Q: An arginine lodged in a loop, with more arginines on either side, marks this site on a DUF488 domain-containing protein from a Chloroflexota bacterium. The binder is a 64-residue minibinder with two helices.

The target sequence is: MKNHSPEAIYTIGVYGYGEAAFFAALQAHGIDLFVDIRRRRGMRGARYKFVNSSYLRAKLASLGIDYAHLLELAPTPRIRSLQDLVDQQQRLQRRSDRQDLCKEYVHEYKRDILRVYKRKPERKFVAKDALIRARQLADIPDAQPVLRPALFCVEGEPRACHRSLAAAEIAKQLGVEVKHIVAS

The starting binder is: NQEEDEYDEYRLELLREWLAETIAERAQGGLSAEDRADLDRVIRYLEEEIAEIEEDRRRRRRAQ

The predicted pose of the binder on its target:
């Protein structure tokens, strides 16, 4: 049924945005479901606290955007540590400076989270099932379509974030495009 | 069967490591109520995942 397939899979980060611009970007693209795939939802400091869970959910609700925290797509600490070592070796002062995920991170995320290498169907990641779980977490009625879900994590560059890996696999399985919302 | 057991062991190792780190973080002082709620959400998720894998393993062993 048309109600079960999104038109595209969006991604969005927060680095590089002010608060107003961030929420305006979601509205400009018609996002109807915000899929938070962070391991931890708290941001320290004042600059990006608008994506802390309580404020973020309230603001999204005021804009008519549903919210789901989909932990199954978050990286494990082991996966995250692979990139932390590379970031340290490159002497990055901020995560916003990262341009790419390292090869080991990409492989481990695909293997452990997206399970792309498993042969048995019951062991594989199934995008339709993940979207159903996201709808359930957001309390979205079965009859209400989700047309433009956005996967969220904080990094500015999509290639520096697991959201690009998750979006690519979901879009591949659903036969739709990925659309990265980036700050200008 | 052996492949399934090895996969489950590896996944449990990852989840138990994540759970242990989250519990340790939860026990720290200075957390806001929101931080505690976020960590509690993650703990519940991990406990449910681990329990599901452990239950599947018990079922396979009973069927032997």

What kind of evidence do we have?

A: Every structure and outcome here is computed, with predicted interfaces standing in for experiments. That arginine is the target's Arg40. Replacements are always in the binder, the partners they touch belong to the target, and each mutant is built on the current lead and compared with it.

Q: The first mutant combines L14I and E25R. Leu14 rests against the target's Arg78 and Asp112, and Glu25 forms a salt bridge with Arg40. Is this likely to make the binder stickier?

A: No, likely far less sticky, with no reliable binding mode predicted. Arginine at 25 would face a like charge, a plausible cause, though the isoleucine may contribute.

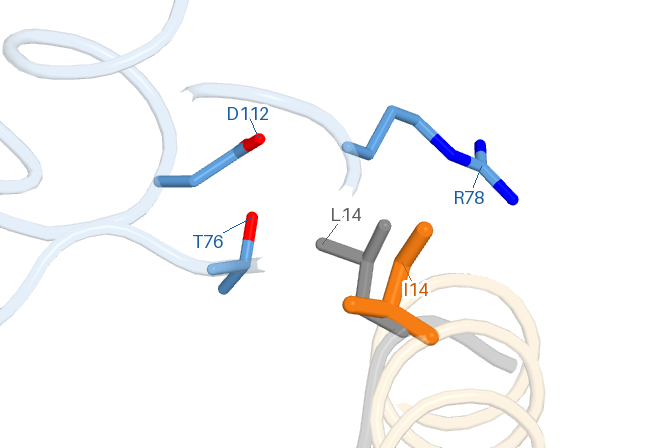
L14I overlaid on the earlier pose near Thr76, Arg78 and Asp112, with the old side chain gray, the new one orange and target residues blue. Each close-up shows one of several predicted models, with close polar atoms joined by dashes; only those that persist from model to model count as bonds in the text.

Q: Take E17M, E21K, E25F and E34Y. Glu17 pairs with the target's Arg78, Glu21 touches Pro77, Glu25 pairs with Arg40, and Glu34 hydrogen-bonds to Ser53 and Ser54. Would binding be unaffected?

A: No, predicted binding drops steeply, and the binder's placement becomes uncertain. Stripping so much negative charge probably suits this basic surface poorly.

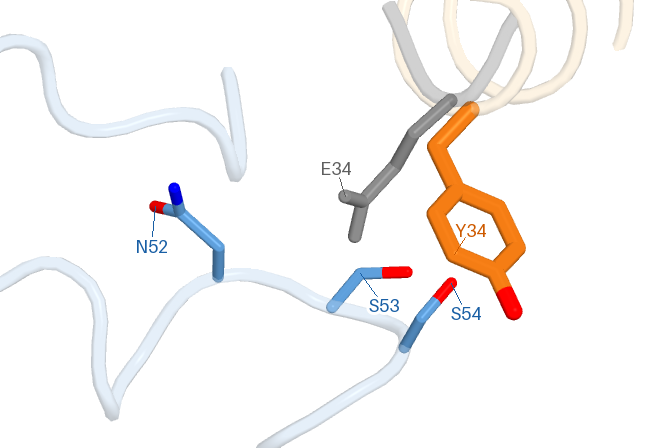
E34Y overlaid on the earlier pose near the target's Asn52, Ser53 and Ser54.

Q: Next come E25D, E34L, R41Y and V42Y. Glu25 holds Arg40 and Glu34 the serines. The binder's Arg41 bonds to the backbone of His69 and, like Val42, leans on Leu71. Should I expect a boost?

A: No, expect a large decline, without a trustworthy pose. Leucine cannot make the side-chain hydrogen bonds, and the tyrosines may crowd the interface, but their effects cannot be separated.

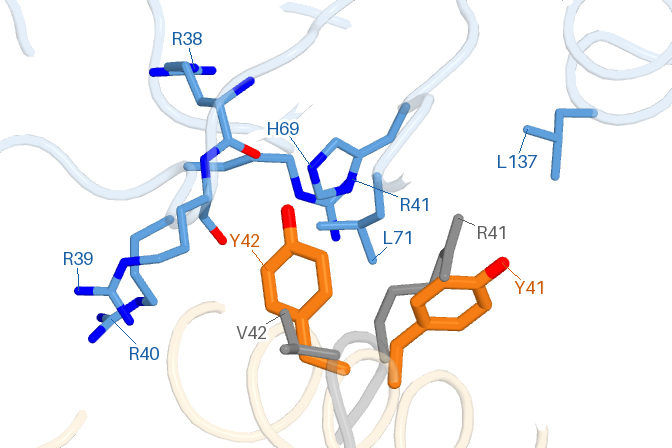
V42Y and R41Y overlaid on the earlier pose near the target's Arg39, Arg40, His69 and Leu71.

Q: E21D shortens the glutamate lying against the target's Pro77. True or false: this mutant binds less tightly than the current lead.

A: True, by prediction. Aspartate hardly reaches Pro77, and although the binder's Glu4 gains a salt bridge to Arg123, the lost packing seems to matter more.

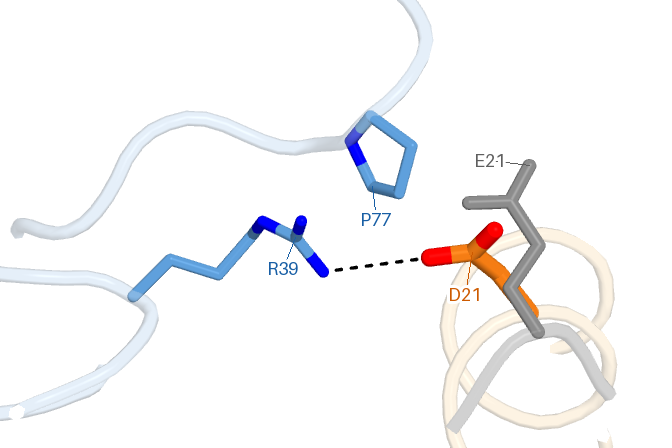
E21D beside the target's Arg39 and Pro77.

Q: E34D shortens the glutamate that hydrogen-bonds to the target's Ser53 and Ser54. Is it likely to make the binder stickier?

A: Yes, likely stickier, and it becomes the current lead. Aspartate gives up Ser53 but keeps bonding to the backbone and side chain of Ser54. A shorter, less flexible acid may be easier to hold there, though the contacts alone do not explain the gain.

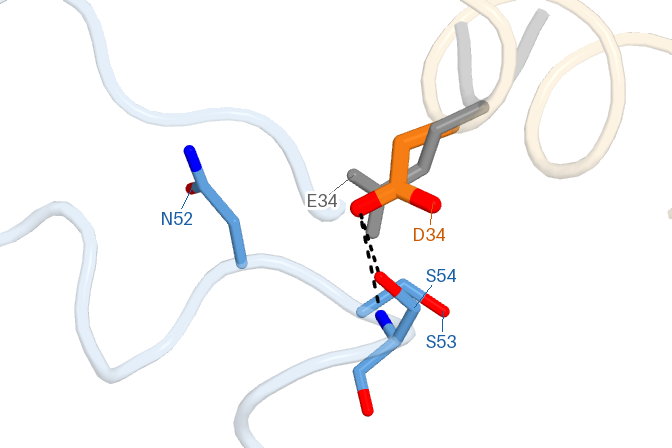
E34D beside the target's Asn52, Ser53 and Ser54.

Q: Consider L15R with R60L. Leu15 has no lasting partner, and Arg60 sits near the target's Arg123. Would binding be unaffected?

A: No, predicted binding rises, and both replacements carry forward. Arg15 forms a salt bridge with the target's Asp112, while Leu60 only brushes Arg123. Added attraction, relieved repulsion or both could be responsible.

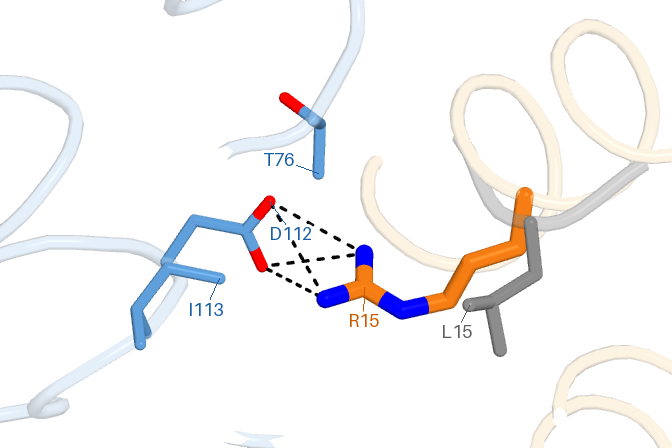
L15R beside the target's Thr76, Asp112 and Ile113.

Q: Now L14I with D38I. Leu14 lies on Arg78. Asp38 forms salt bridges with the target's Arg40 and Arg41 and bonds to the latter's backbone. Should I expect a boost?

A: No, expect a steep decline, with no dependable pose. Isoleucine at 38 offers the arginine loop neither charge nor hydrogen bonds. That is the likelier cause, though L14I also appeared in an earlier collapse.

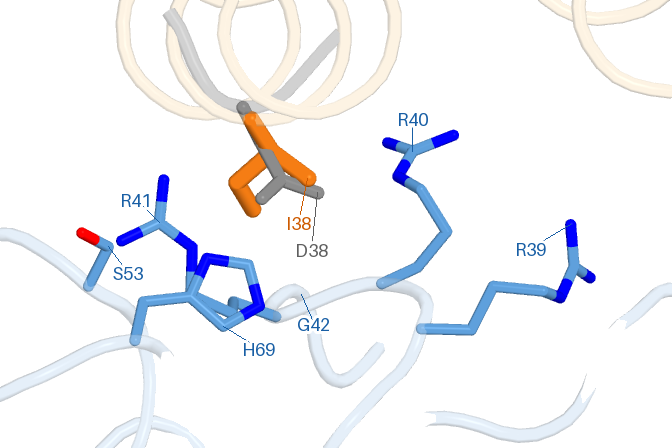
D38I overlaid on the earlier pose near the target's Arg39, Arg40, Arg41 and Gly42.

Q: Y45K replaces the ring resting on the target's Leu71 and Glu72. True or false: this mutant binds less tightly than the current lead.

A: True, far less tightly in the prediction, which finds no convincing pose. Lysine might have paired with Glu72, but covering Leu71 with a broad ring apparently matters more.

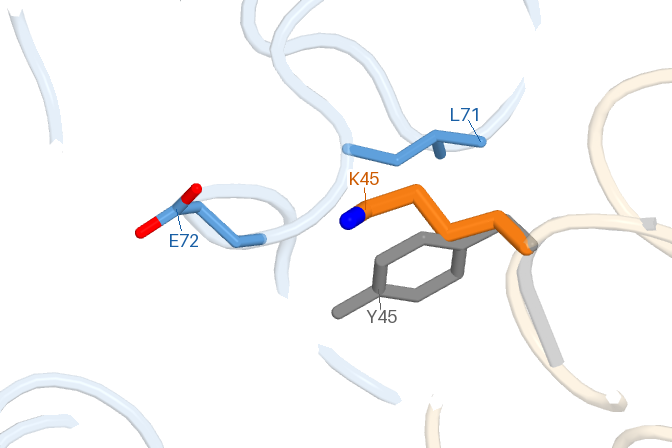
Y45K overlaid on the earlier pose near the target's Leu71 and Glu72.

Q: D56E lengthens an aspartate that only grazes the target's Arg123. Is it likely to make the binder stickier?

A: No, likely unchanged, so it is not kept. Glutamate forms a salt bridge with Arg123, but the binder's Arg11 also comes near that arginine, perhaps offsetting the gain.

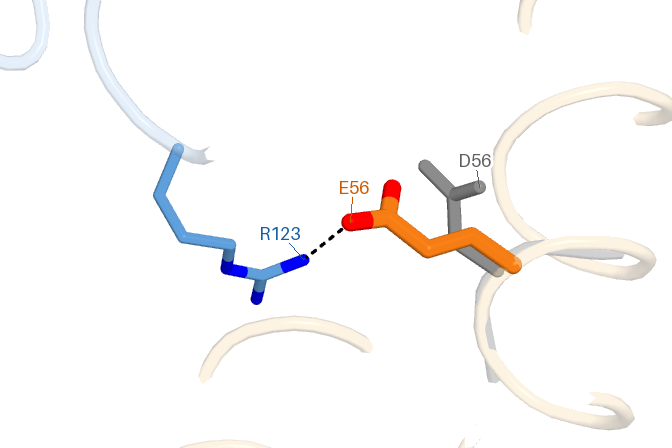
D56E beside the target's Arg123.

Q: The next mutant has R15K, E21L, D34Y and A37K. Arg15 pairs with Asp112 and Asp34 bonds to Ser54, while Glu21 and Ala37 now just skim the target's Pro77 and Arg41, respectively. Would binding be unaffected?

A: No, predicted binding falls sharply. Leu21 settles on Pro77 and Tyr34 on the serines, but the Ser54 hydrogen bonds vanish, neither lysine finds a stable partner, and the binder's Arg11 loses its bridge to Asp112. The added packing seemingly cannot replace those polar contacts.

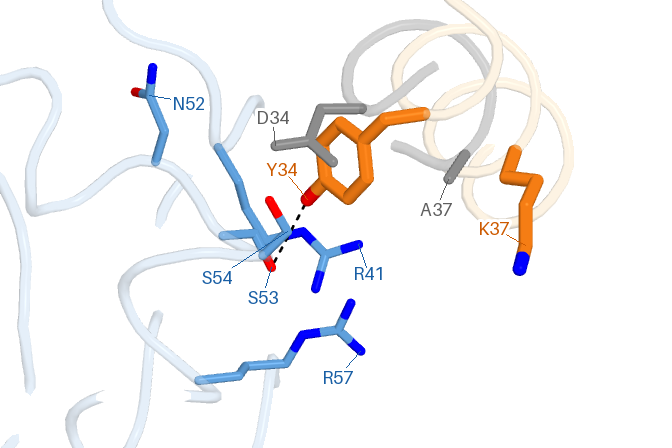
D34Y and A37K beside the target's Arg41, Ser53, Ser54 and Arg57.

Q: What about E25D with D38Q? Both original acids pair with the target's Arg40, and Asp38 also holds its Arg41. Should I expect a boost?

A: No, expect a large decline and no well-defined pose. One replacement shortens an acid and the other removes a charge, so either could loosen the hold on the loop.

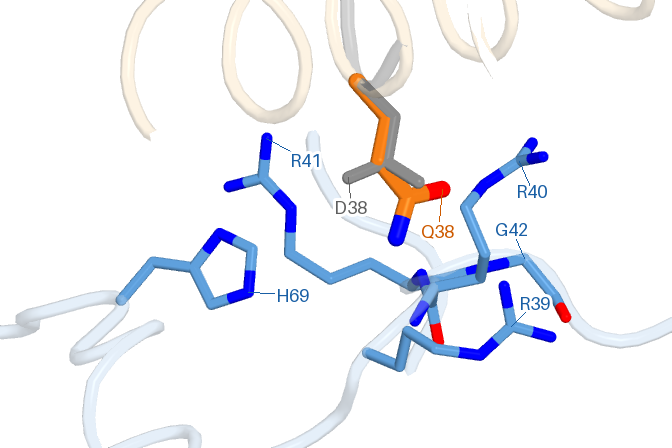
D38Q overlaid on the earlier pose near the target's Arg39, Arg40, Arg41 and Gly42.

Q: Take Y7H, L14D, R15Y and L39V. Tyr7 lies against the target's Lys118, Leu14 against Arg78 and Leu39 against Arg40, while Arg15 pairs with Asp112. True or false: this mutant binds less tightly than the current lead.

A: True, much less tightly as modelled. His7 hydrogen-bonds to Arg111, Asp112 and Lys118, Asp14 bonds to Thr76 and the Arg78 backbone, and Tyr15 touches Thr76. However, Val39 lets go of Arg40, the binder's salt bridges to Asp112 disappear, and Asp34 loses a bond to Ser54. Those losses may outweigh the new bonds.

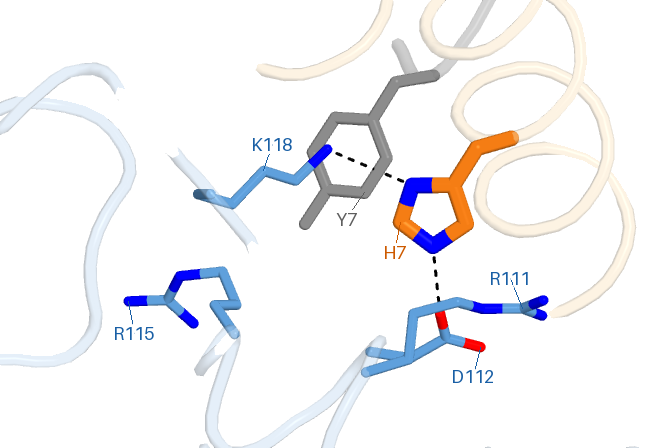
Y7H beside the target's Arg111, Asp112, Arg115 and Lys118.

Q: D35E lengthens another acid paired with the target's Arg40. Is it likely to make the binder stickier?

A: No, likely unchanged, and it is set aside. Glutamate scarcely touches Arg40, so this bridge looks dispensable, perhaps because the binder's Glu25 and Asp38 already serve that arginine.

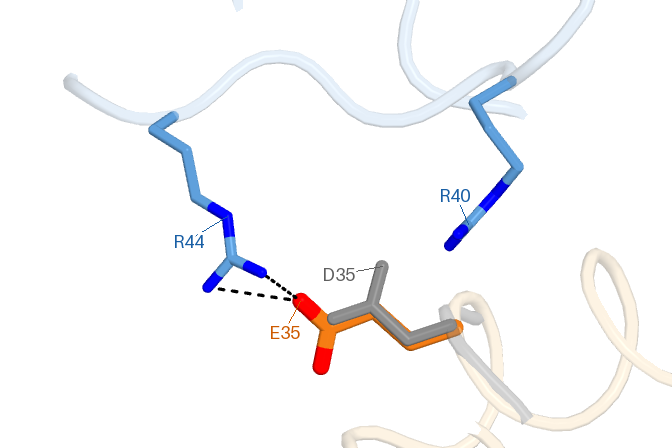
D35E beside the target's Arg40 and Arg44.

Q: Now Q28R, A37E, V42E and Y45F. Gln28 has no regular partner, Ala37 grazes the target's Arg41, Val42 touches Leu71, and Tyr45 covers Leu71 and Glu72. Would binding be unaffected?

A: No, predicted binding rises, and this mutant becomes the current lead. Glu37 forms a salt bridge with Arg57, and Glu42 with Arg39 and Arg40. Phe45 preserves the ring's packing, while Arg28 stays unpaired. The new acids are a plausible explanation, though no replacement is isolated.

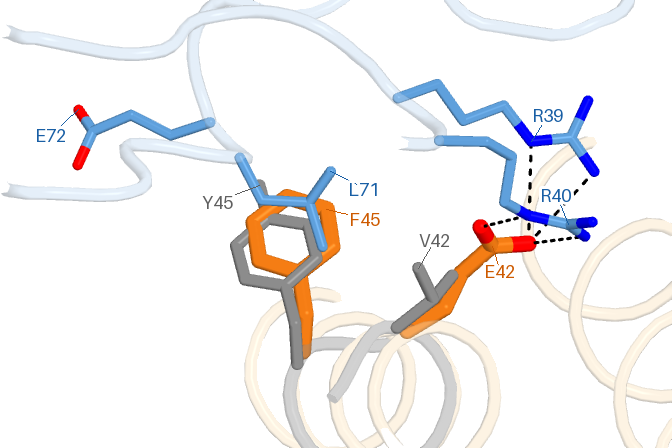
V42E and Y45F beside the target's Arg39, Arg40, Leu71 and Glu72.

Q: Consider L14D with D56E. Leu14 rests on the target's Arg78, and Asp56 now pairs with Arg123. Should I expect a boost?

A: No, expect a steep decline. The binder adopts a different pose in which neither new residue keeps a partner. D56E alone was neutral in an earlier lead, so suspicion falls on losing the leucine's nonpolar packing.

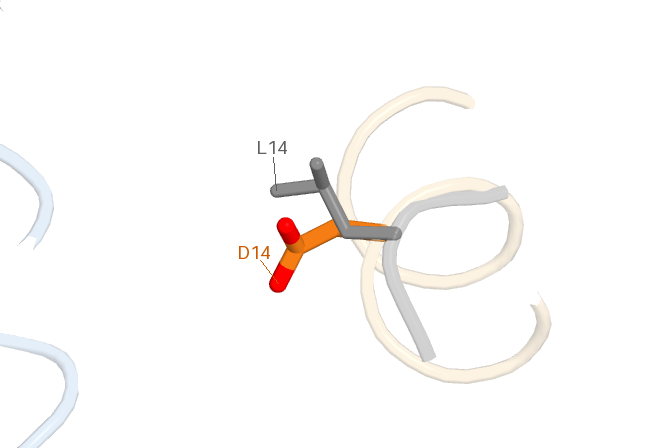
L14D with the old binder overlaid on the new pose, and no target residue close enough to draw.

Q: Next is Y7L with D35E. Tyr7 now bonds to the target's Glu108 and lies against Arg111 and Asp112, while Asp35 has no lasting contact. True or false: this mutant binds less tightly than the current lead.

A: False; predicted binding is roughly equal, and the lead stays. Leu7 still touches Arg111, and Glu35 is unpaired. The binder's Tyr10 takes over the bond to Glu108, which may compensate.

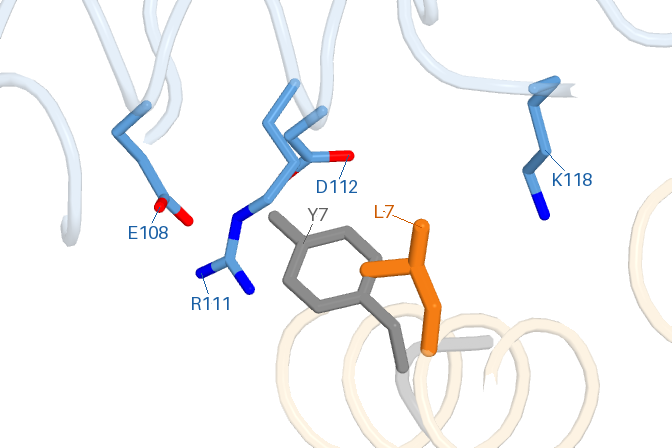
Y7L beside the target's Glu108, Arg111, Asp112 and Lys118.

Q: D38W replaces the aspartate that nestles against the target's Arg40 and Arg41, pairing with the latter and bonding to its backbone. Is it likely to make the binder stickier?

A: No, likely far less sticky, with no credible pose. Tryptophan can stack on arginine, but here it is probably too bulky and cannot reproduce the acid's bonds. As a lone replacement, it supports the suspicion that losing Asp38 hurt the earlier mutants.

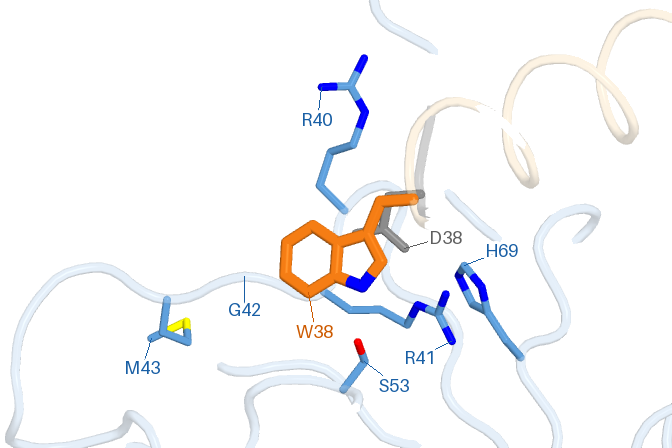
D38W overlaid on the earlier pose near the target's Arg40, Arg41, Gly42 and Met43.

Q: Which design comes out best overall?

A: The one carrying L15R, Q28R, E34D, A37E, V42E, Y45F and R60L. It has a confidently modelled interface and is predicted to bind far better than the start.

Its sequence is: NQEEDEYDEYRLELRREWLAETIAERARGGLSADDREDLDREIRFLEEEIAEIEEDRRRLRRAQ

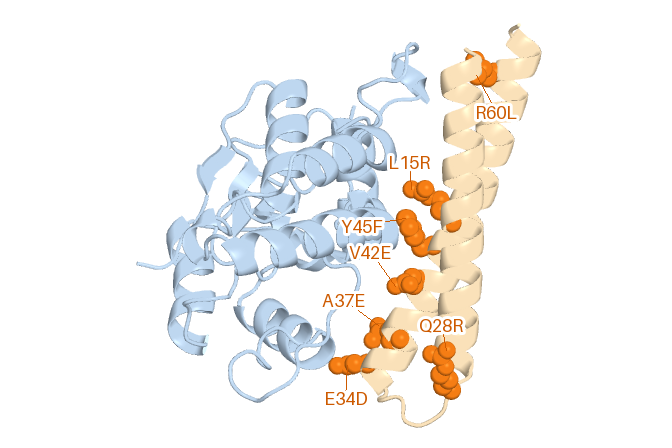
The whole final complex, with the target pale blue, the binder pale orange and side chains that differ from the start as orange spheres.

Q: What does this target want from a binder?

A: The predictions favor acids around the target's arginine loop, most clearly Asp38, with Glu25 and Glu42 supported only by combined mutants. They favor a short acid at binder position 34 for Ser54 and an aromatic ring at 45 over Leu71 and Glu72. Leu14 against Arg78, Arg15 facing Asp112 and Glu37 facing Arg57 also look useful, though none is isolated. Trp18 lies against Arg39, Thr76 and Pro77 but is never varied. Positions 7, 35 and 56 tolerate the modest changes tried.

The predictions argue against uncharged or bulky residues at 38, lysine at 45, aspartate at 14 or 21, and probably positive charge facing the target's arginines. An extra salt bridge or hydrogen bond does not guarantee better predicted binding, especially when it costs an existing anchor.